The surface this antibody Fv covered on its target, a YdhG-like domain-containing protein from Lactobacillales, was made up of an N-terminal helix, strands bearing tyrosines and aliphatic side chains, and the loops beside them. All structures and binding outcomes described here were computed, and none was measured.

Target sequence: MTVITDYLATVPEAHRSYATEMYELLKKLLPKATERISYDMPSFWRGHTLVYFAAAKNHLGFYPTPQPIIAFEDDLKAYKTSKGAIQLPYDQPLPAELITKIVEFQKQRYQV

Starting Fv: VH: EVTLKESGPALVKPTQTLTLTCTFSGFSISKEFNSAGWIRQPPGKALEWLANIYLNDEKYYNPSLKNRLTISKDTSKNQVVLTMTNMDPVDTATYYCARARSPDDNVWGQGTMVTVSS VL: DIQMTQSPSSLSASVGDRVTITCLASEDGIIFLAWYQQKPGKAPKLLIYAIDILASGVPSRFSGSGSGTDYTLTISSLQPEDFATYYCQQGYSDARTFGGGTKVEIK

Co-folded model of the target and the binder:
């Protein structure tokens, strides 16, 4: 068990499978990263925090920091975004290919 | 519906130890919370964070008050407890408990006023 | 610990005014900053989290912005129910700090 799997147990049942899907994807993409809770959110750290996520009331929040959001602006047009956050609606499939691109961008940027 | 209720003494004498209890209703702290904590506010002054406790029992304290604070949870009673030693009149404040699962999902209690005087 | 210096400490404004409140952090690297509204006798209410994301049910006249060390809450057209005290809060690694607060009063 990890700090993030403890977190997932606290997610409301209606959203737990979606949050778990994100966790398993990030774990696969970042096998050498340390799992942490930062800002009350699951995060993946390796010298820097690479990404965060959290189950919000109406969406899964994905927080890859500002640079990937700028870099993938065209790909993110279908999503509600802010300076450091992407809102993933629970009623749509997890965009695994886009998340993978964003995580690989962060890995390259931080050379991990 | 999730609610939090603070309980403890309204009046404490200087040097005494304050114990405050936050009781959760509509939610189980053994499963369904990420963190809970305490914040205080002296009358007419700013909010001051005191301590947090996580489901995995990790604990964090305001560094300026660390030697005076102890936070714990009692899952059998669905409670989070704060103890603050050596109370002083400057510690007079409203004490709030709060619970968070994510940055946008936090719930505060209504607060309890604690007065420290002789 | 990151200290938050909030300004102004108070301001007077009229209904309809644009109001701007600033928090300065002692260090950069903040990626999560929240804004709370507090009315007398009540617990604080979350308005904005993660710098610029509106909390559920918060009117669109509230907005957040900032980067580095400088963060701003803006109320685009002040309403009677917005007279309150506002606090910024940063929460890096659970070392949480609040700004000193800004009391918004009717002019």
């Amino acid at each position: 068990m990890t700090v993030i799997t403890d977190y997932l147990a606290t997610v409301p049942e209606a959203h737990r499978s979606y949050a778990t899907e994100m966790y398993e994807l990030l774990k696969k993409l970042l096998p050498k990263a340390t799992e942490r809770i930062s800002y009350d959110m699951p995060s993946f750290w390796r010298g820097h925090t690479l990404v965060y996520f959290a189950a919000a009331k109406n969406h899964l929040g994905f927080y890859p920091t500002p640079q990937p959001i700028i870099a993938f602006e065209d790909d993110l047009k279908a999503y509600k975004t802010s300076k450091g956050a992407i809102q993933l609606p629970y009623d749509q499939p997890l965009p695994a290919e886009l998340i993978t691109k964003i995580v690989e961008f962060q890995k390259q940027r931080y050379q991990v | 519906e999730v609610t939090l209720k603070e309980s403890g003494p309204a009046l404490v004498k200087p040097t005494q130890t304050l114990t405050l209890t936050c009781t959760f209703s509509g939610f189980s702290i053994s499963k369904e919370f990420n963190s809970a904590g305490w914040i205080r506010q002296p009358p007419g002054k700013a909010l001051e964070w005191l301590a947090n406790i996580y489901l995995n029992d990790e604990k964090y304290y305001n560094p300026s008050l660390k030697n005076r604070l102890t936070i714990s949870k009692d899952t059998s009673k669905n409670q989070v407890v704060l103890t603050m030693t050596n109370m002083d009149p400057v510690d007079t404040a409203t004490y709030y408990c709060a619970r968070a699962r994510s940055p946008d999902d936090n719930v505060w209690g209504q607060g309890t006023m604690v007065t420290v005087s002789s | 610990d990151i200290q938050m210096t909030q300004s102004p400490s108070s301001l007077s404004a009229s209904v309809g005014d644009r109001v701007t409140i600033t928090c300065l952090a002692s260090e950069d690297g903040i990626i999560f900053l929240a804004w709370y509204q507090q009315k007398p006798g009540k617990a604080p209410k979350l308005l904005i989290y993660a710098i610029d994301i509106l909390a559920s049910g918060v009117p669109s006249r509230f907005s957040g912005s900032g980067s580095g060390t400088d963060y701003t809450l803006t109320i685009s057209s002040l309403q009677p129910e917005d007279f309150a005290t506002y606090y910024c809060q940063q929460g890096y690694s659970d070392a949480r700090t609040f700004g000193g607060g800004t009391k918004v009063e009717i002019k």

Residues are numbered sequentially along each chain, not by an antibody scheme. At the start, target Asp40 formed hydrogen bonds with heavy-chain Asn34, Ser35 and Tyr54 and a salt bridge with light-chain Arg96. Light-chain Phe32 lay against target Tyr39, Met41, Tyr52 and Tyr63. Each design was built from and compared with the best one so far, called the reference.

## Design 1: heavy-chain F33S / light-chain I53T

Heavy-chain F33S and light-chain I53T together reduced predicted binding. Heavy-chain Phe33 had grazed target Thr10, while light-chain Ile53 had lightly touched target Tyr63, Ser82, Ala85 and Gln87. Both changes traded hydrophobic surface for a smaller, polar side chain, but the new complex could not be modelled with confidence, and neither change could be blamed alone. The starting Fv remained the reference.

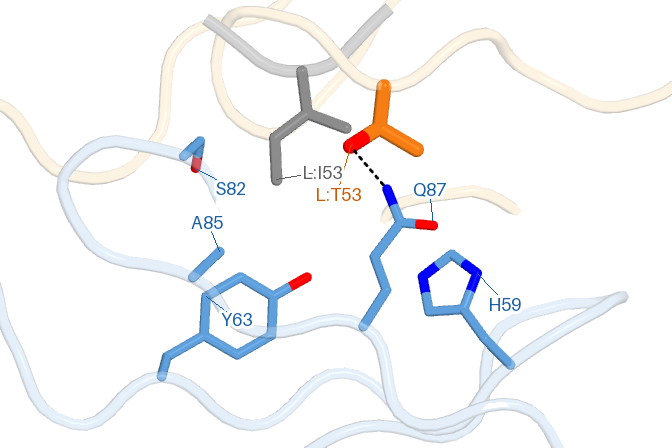
Light-chain I53T is shown with the old side chain in gray, the new one in orange, and target His59, Tyr63, Ser82, Ala85 and Gln87 in blue. The close-ups each come from a single predicted structure, whose polar contacts are dashed; the text counts only contacts that most of the models share.

## Design 2: heavy-chain N34V

Heavy-chain N34V, in CDR-H1, was favored by the calculation and became the reference. The asparagine had rested against target Tyr7 and hydrogen-bonded to the backbone of target Asp40. Valine gave up that bond but kept the tyrosine contact, suggesting that a compact nonpolar group beside the ring was worth more than an amide, which is costly to strip of water.

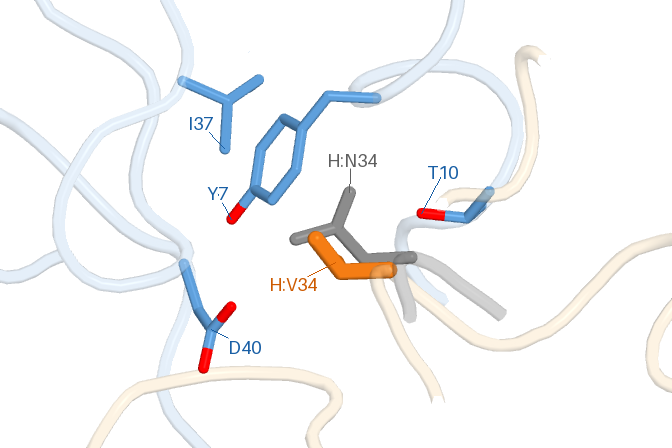
Heavy-chain N34V is shown with target Tyr7, Thr10, Ile37 and Asp40.

## Design 3: heavy-chain D104M

Heavy-chain D104M, in CDR-H3, was computed to be strongly unfavorable and was dropped. The aspartate had sat against target Ala56, whereas methionine gave no reliable model of the complex. A short, charged side chain may have suited this loop, though the old contact alone did not explain so large a loss.

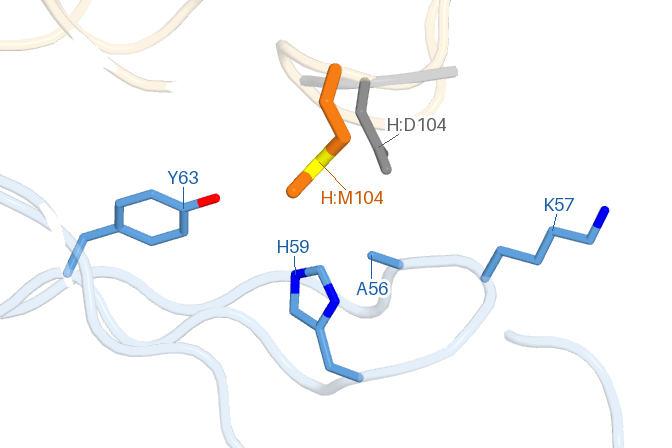
Heavy-chain D104M appears with target Ala56, Lys57, His59 and Tyr63.

## Design 4: heavy-chain N56D / light-chain G91Y

With heavy-chain N56D and light-chain G91Y, predicted binding was essentially unchanged. The new aspartate in CDR-H2 firmed up a faint contact with target Val3, and the new tyrosine in CDR-L3 did likewise with target Tyr39. Elsewhere, hydrogen bonds formed to target Lys57 and Tyr39, and light-chain Ile31 shifted from target Tyr52 to Pro66. The added contacts brought no net benefit, and neither change was kept.

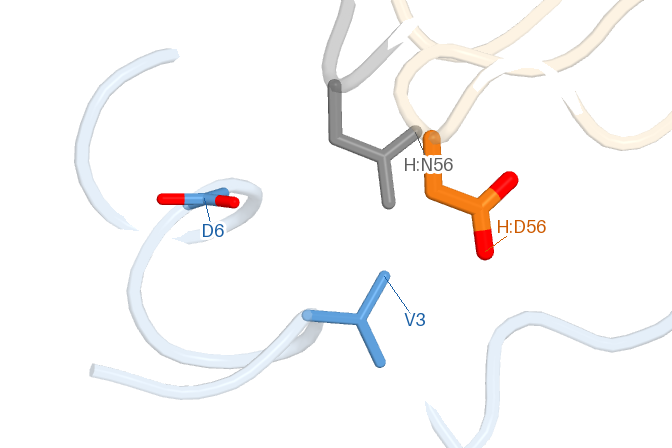
Heavy-chain N56D is drawn beside target Val3 and Asp6.

## Design 5: light-chain S93N

Light-chain S93N, in CDR-L3, left predicted binding about the same and was not carried forward. Serine had skimmed target Ile37 and Ser38, and asparagine skimmed Ser38 and Tyr39. Either small polar residue seemed acceptable here.

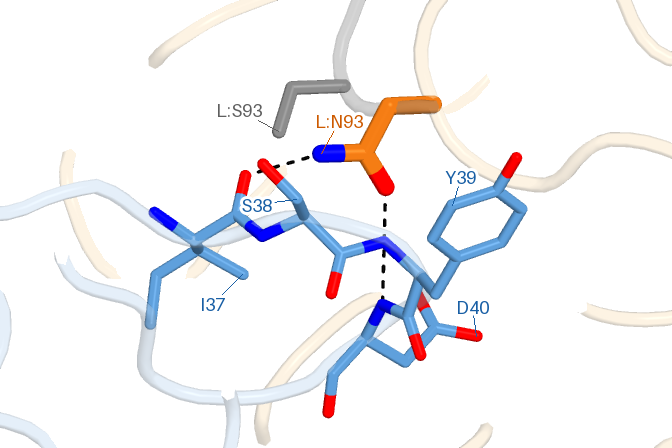
Light-chain S93N is shown with target Ile37, Ser38, Tyr39 and Asp40.

## Design 6: heavy-chain S35T

The calculation was roughly indifferent to heavy-chain S35T, in CDR-H1. Serine had hydrogen-bonded to target Asp40, while threonine simply leaned against it, and the bond from heavy-chain Tyr54 to that aspartate also disappeared. Extra packing may have offset the lost bonds. The reference kept its serine.

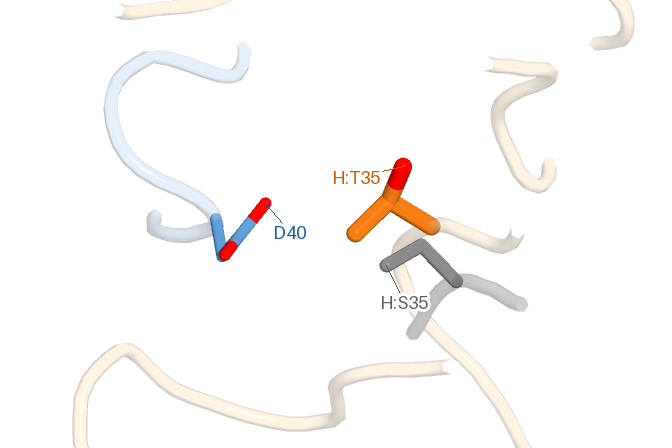
Heavy-chain S35T is drawn next to target Asp40.

## Design 7: heavy-chain S35H

Heavy-chain S35H greatly reduced predicted binding and was discarded. With histidine replacing the serine that had bonded to target Asp40, the Fv could not be placed confidently. Since threonine had been tolerated without that bond, the bulk of the ring was the likelier problem.

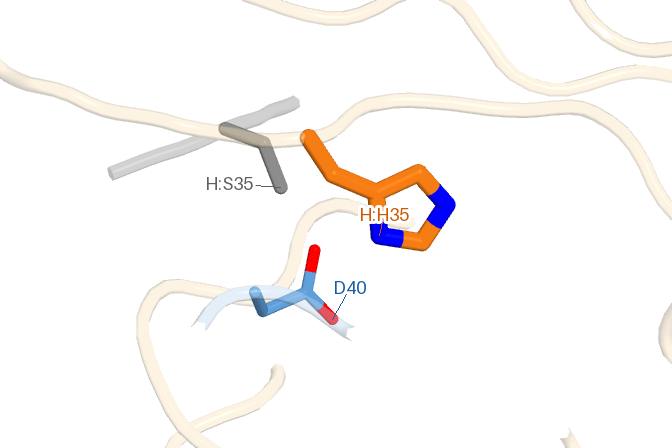
Heavy-chain S35H is drawn next to target Asp40.

## Design 8: heavy-chain S102N

Heavy-chain S102N, in CDR-H3, improved predicted binding and joined N34V in the reference. Serine had only brushed target Asp40, Ala55 and Ala56. Asparagine hydrogen-bonded to target Tyr7 and the backbone of Ala55, and nestled against Ala54. Its longer side chain, able both to donate and to accept hydrogen bonds, apparently bridged the target's helix and strand where serine fell short.

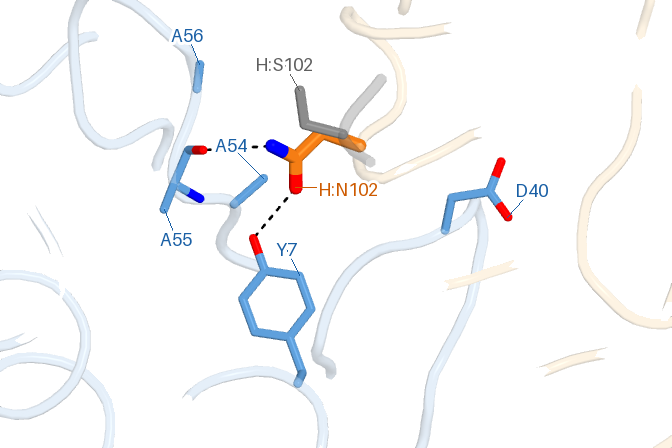
Heavy-chain S102N appears with target Tyr7, Asp40, Ala54, Ala55 and Ala56.

## Design 9: light-chain F32A

Light-chain F32A, in CDR-L1, was strongly disfavored and was not kept. Alanine still met target Tyr39 and Tyr52 but lost the ring's contacts with Met41 and Tyr63. Heavy-chain Asn102 also stopped packing against target Ala54, and the backbone of light-chain Gly66 lost its hydrogen bond to target Lys83. Light-chain Ala50 picked up target Tyr63, seemingly a poor substitute for an aromatic ring spanning the patch.

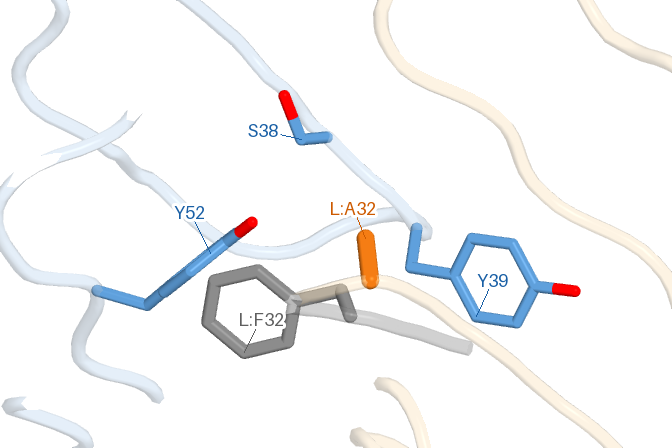
Light-chain F32A is shown with target Ser38, Tyr39 and Tyr52, the old binder overlaid on the new pose.

## Design 10: heavy-chain K31T / light-chain F32G

Pairing heavy-chain K31T with light-chain F32G sharply reduced predicted binding, so the reference stood. In CDR-H1, the lysine had made glancing contact with target Ala9 and Thr10, and threonine did so only with Thr10. Glycine retained just a trace of contact with target Tyr39, and the bond from light-chain Gly66 to target Lys83 was again lost. Given Design 9, the missing ring was the probable cause, although the changes were not separated.

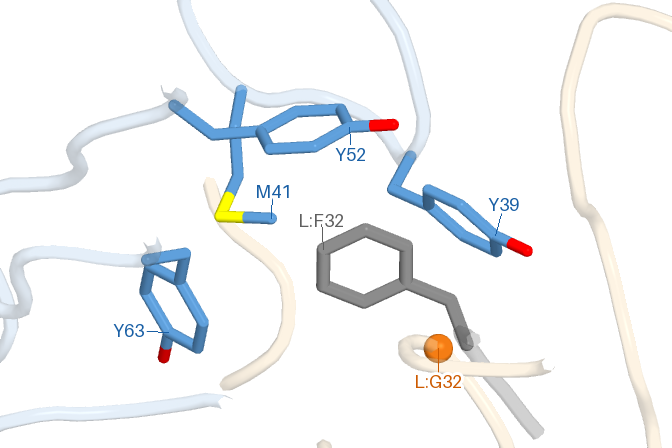
Light-chain F32G appears with target Tyr39, Met41, Tyr52 and Tyr63.

## Design 11: heavy-chain F33L

Heavy-chain F33L was computed to be favorable and entered the reference. Leucine, like phenylalanine, scarcely reached target Thr10, so direct contact did not explain the gain. Heavy-chain Leu55 came to rest on target Tyr7, while heavy-chain Val34 and Asp104 lost their packing against target Asp40 and Ala56, respectively. The benefit may have come from a resettling of the loops.

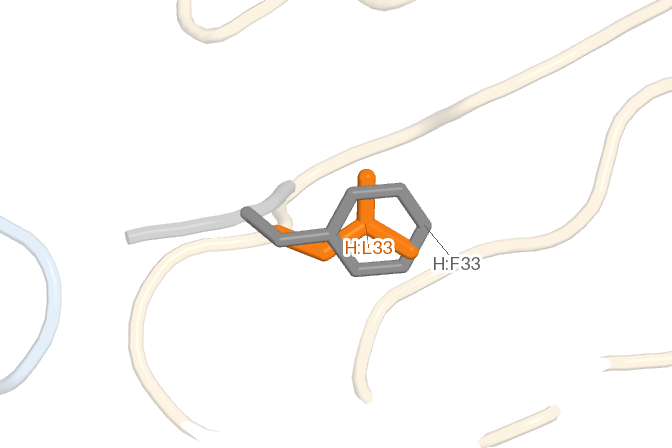
Heavy-chain F33L is shown with no target residue near enough to draw.

## Design 12: light-chain S93I

Light-chain S93I was disfavored by the calculation and set aside. In the current reference, the serine hydrogen-bonded to the backbone of target Ile37, whereas isoleucine made no lasting contact. Together with the tolerated asparagine, this suggested a preference for a polar side chain.

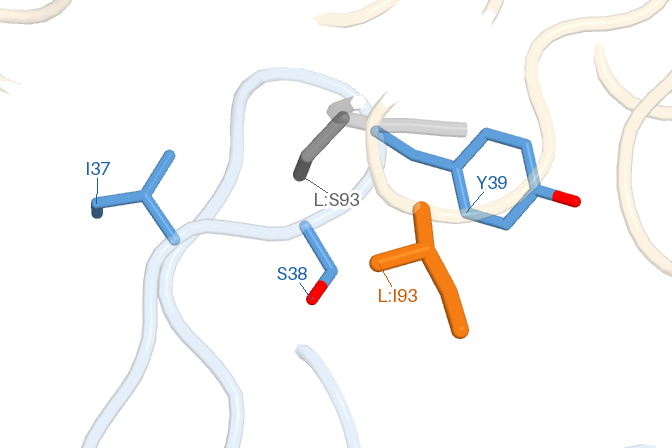
Light-chain S93I is drawn with target Ile37, Ser38 and Tyr39.

## Design 13: heavy-chain L33Q

After heavy-chain L33Q, predicted binding was greatly reduced, and leucine was retained. Both residues merely grazed target Thr10, but with glutamine the contact between heavy-chain Leu55 and target Tyr7 vanished. A hydrophobic residue here probably supported the binding loops, a reading also consistent with the serine in Design 1.

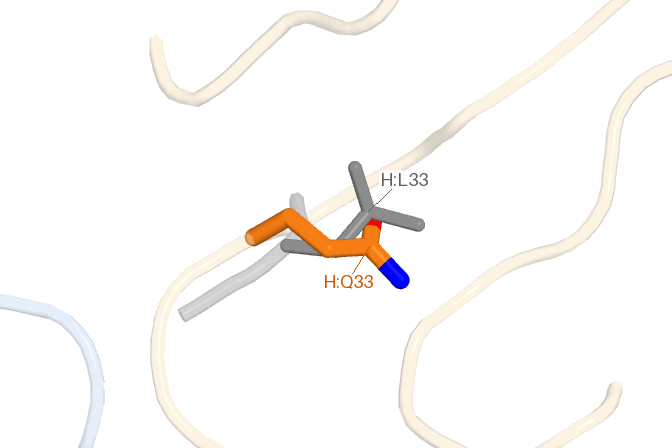
Heavy-chain L33Q is shown with no target residue near enough to draw.

## Design 14: heavy-chain N106V / light-chain I53L

The combination of heavy-chain N106V and light-chain I53L improved predicted binding, and both were carried forward. Position 106 in CDR-H3 had no persistent target contact before or after. In CDR-L2, isoleucine had lain against target Tyr63 and Ser82, and leucine kept only Ser82. Heavy-chain Asn102 gained a backbone-to-backbone hydrogen bond with target Asp40, while heavy-chain Arg101 lost its packing against target Thr10. The gain may have been indirect and could not be assigned to either change.

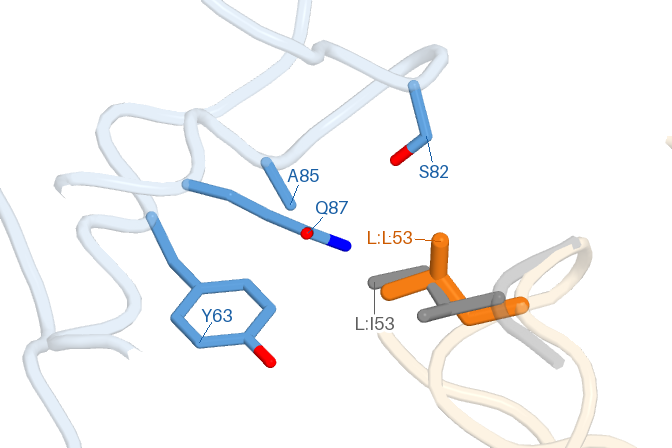
Light-chain I53L appears with target Tyr63, Ser82, Ala85 and Gln87.

## Design 15: light-chain F32A

Repeated on the updated reference, light-chain F32A was computed to be unfavorable and was dropped. Of the ring's target partners, alanine held only Tyr39. The backbone hydrogen bonds from heavy-chain Asn102 to target Asp40 and from light-chain Gly66 to target Lys83 also broke, implying that the ring helped seat both chains.

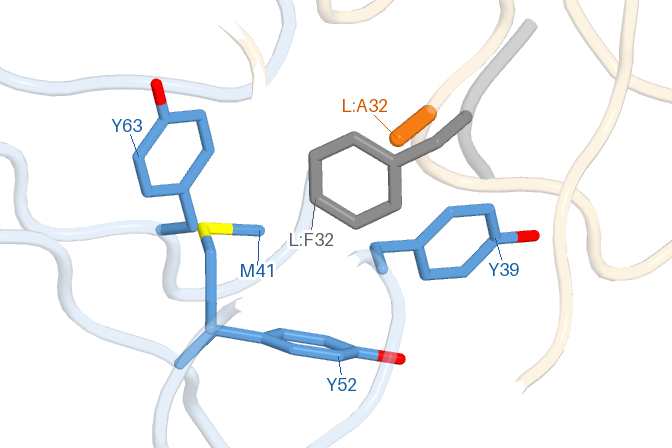
Light-chain F32A is shown with target Tyr39, Met41, Tyr52 and Tyr63.

## The final design

Design 14 was the best overall, carrying heavy-chain F33L/N34V/S102N/N106V and light-chain I53L. Its predicted binding was greatly improved over the start, and its interface was modelled with confidence.

Final Fv: VH: EVTLKESGPALVKPTQTLTLTCTFSGFSISKELVSAGWIRQPPGKALEWLANIYLNDEKYYNPSLKNRLTISKDTSKNQVVLTMTNMDPVDTATYYCARARNPDDVVWGQGTMVTVSS VL: DIQMTQSPSSLSASVGDRVTITCLASEDGIIFLAWYQQKPGKAPKLLIYAIDLLASGVPSRFSGSGSGTDYTLTISSLQPEDFATYYCQQGYSDARTFGGGTKVEIK

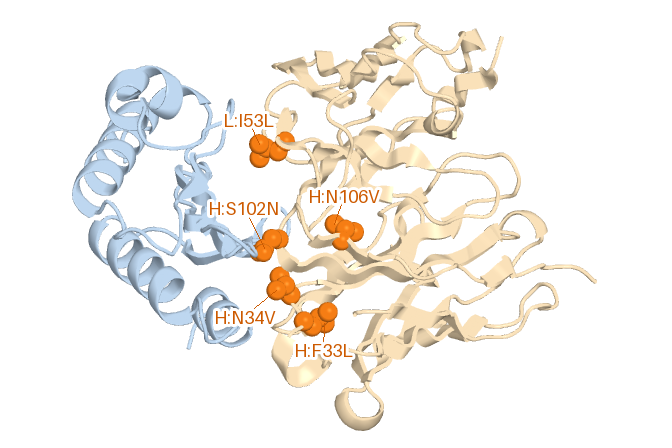
The whole final complex shows the target in pale blue, the binder in pale orange, and side chains that differ from the start as orange spheres.

Against this target, the predictions favored an aromatic ring at light-chain 32 to cover target Tyr39, Met41, Tyr52 and Tyr63. Around target Asp40, they favored a small residue at heavy-chain 35, alongside the salt bridge from light-chain Arg96, which was never varied. Target Tyr7 was best served by a compact nonpolar side chain at heavy-chain 34 and a hydrogen-bonding amide at heavy-chain 102.

In supporting roles, the calculation preferred leucine at heavy-chain 33, aspartate at heavy-chain 104, a small polar residue at light-chain 93, and heavy-chain Val106 paired with light-chain Leu53. It argued against removing the ring at light-chain 32, crowding heavy-chain 35, making heavy-chain 33 polar, or placing larger hydrophobic side chains at heavy-chain 104 or light-chain 93.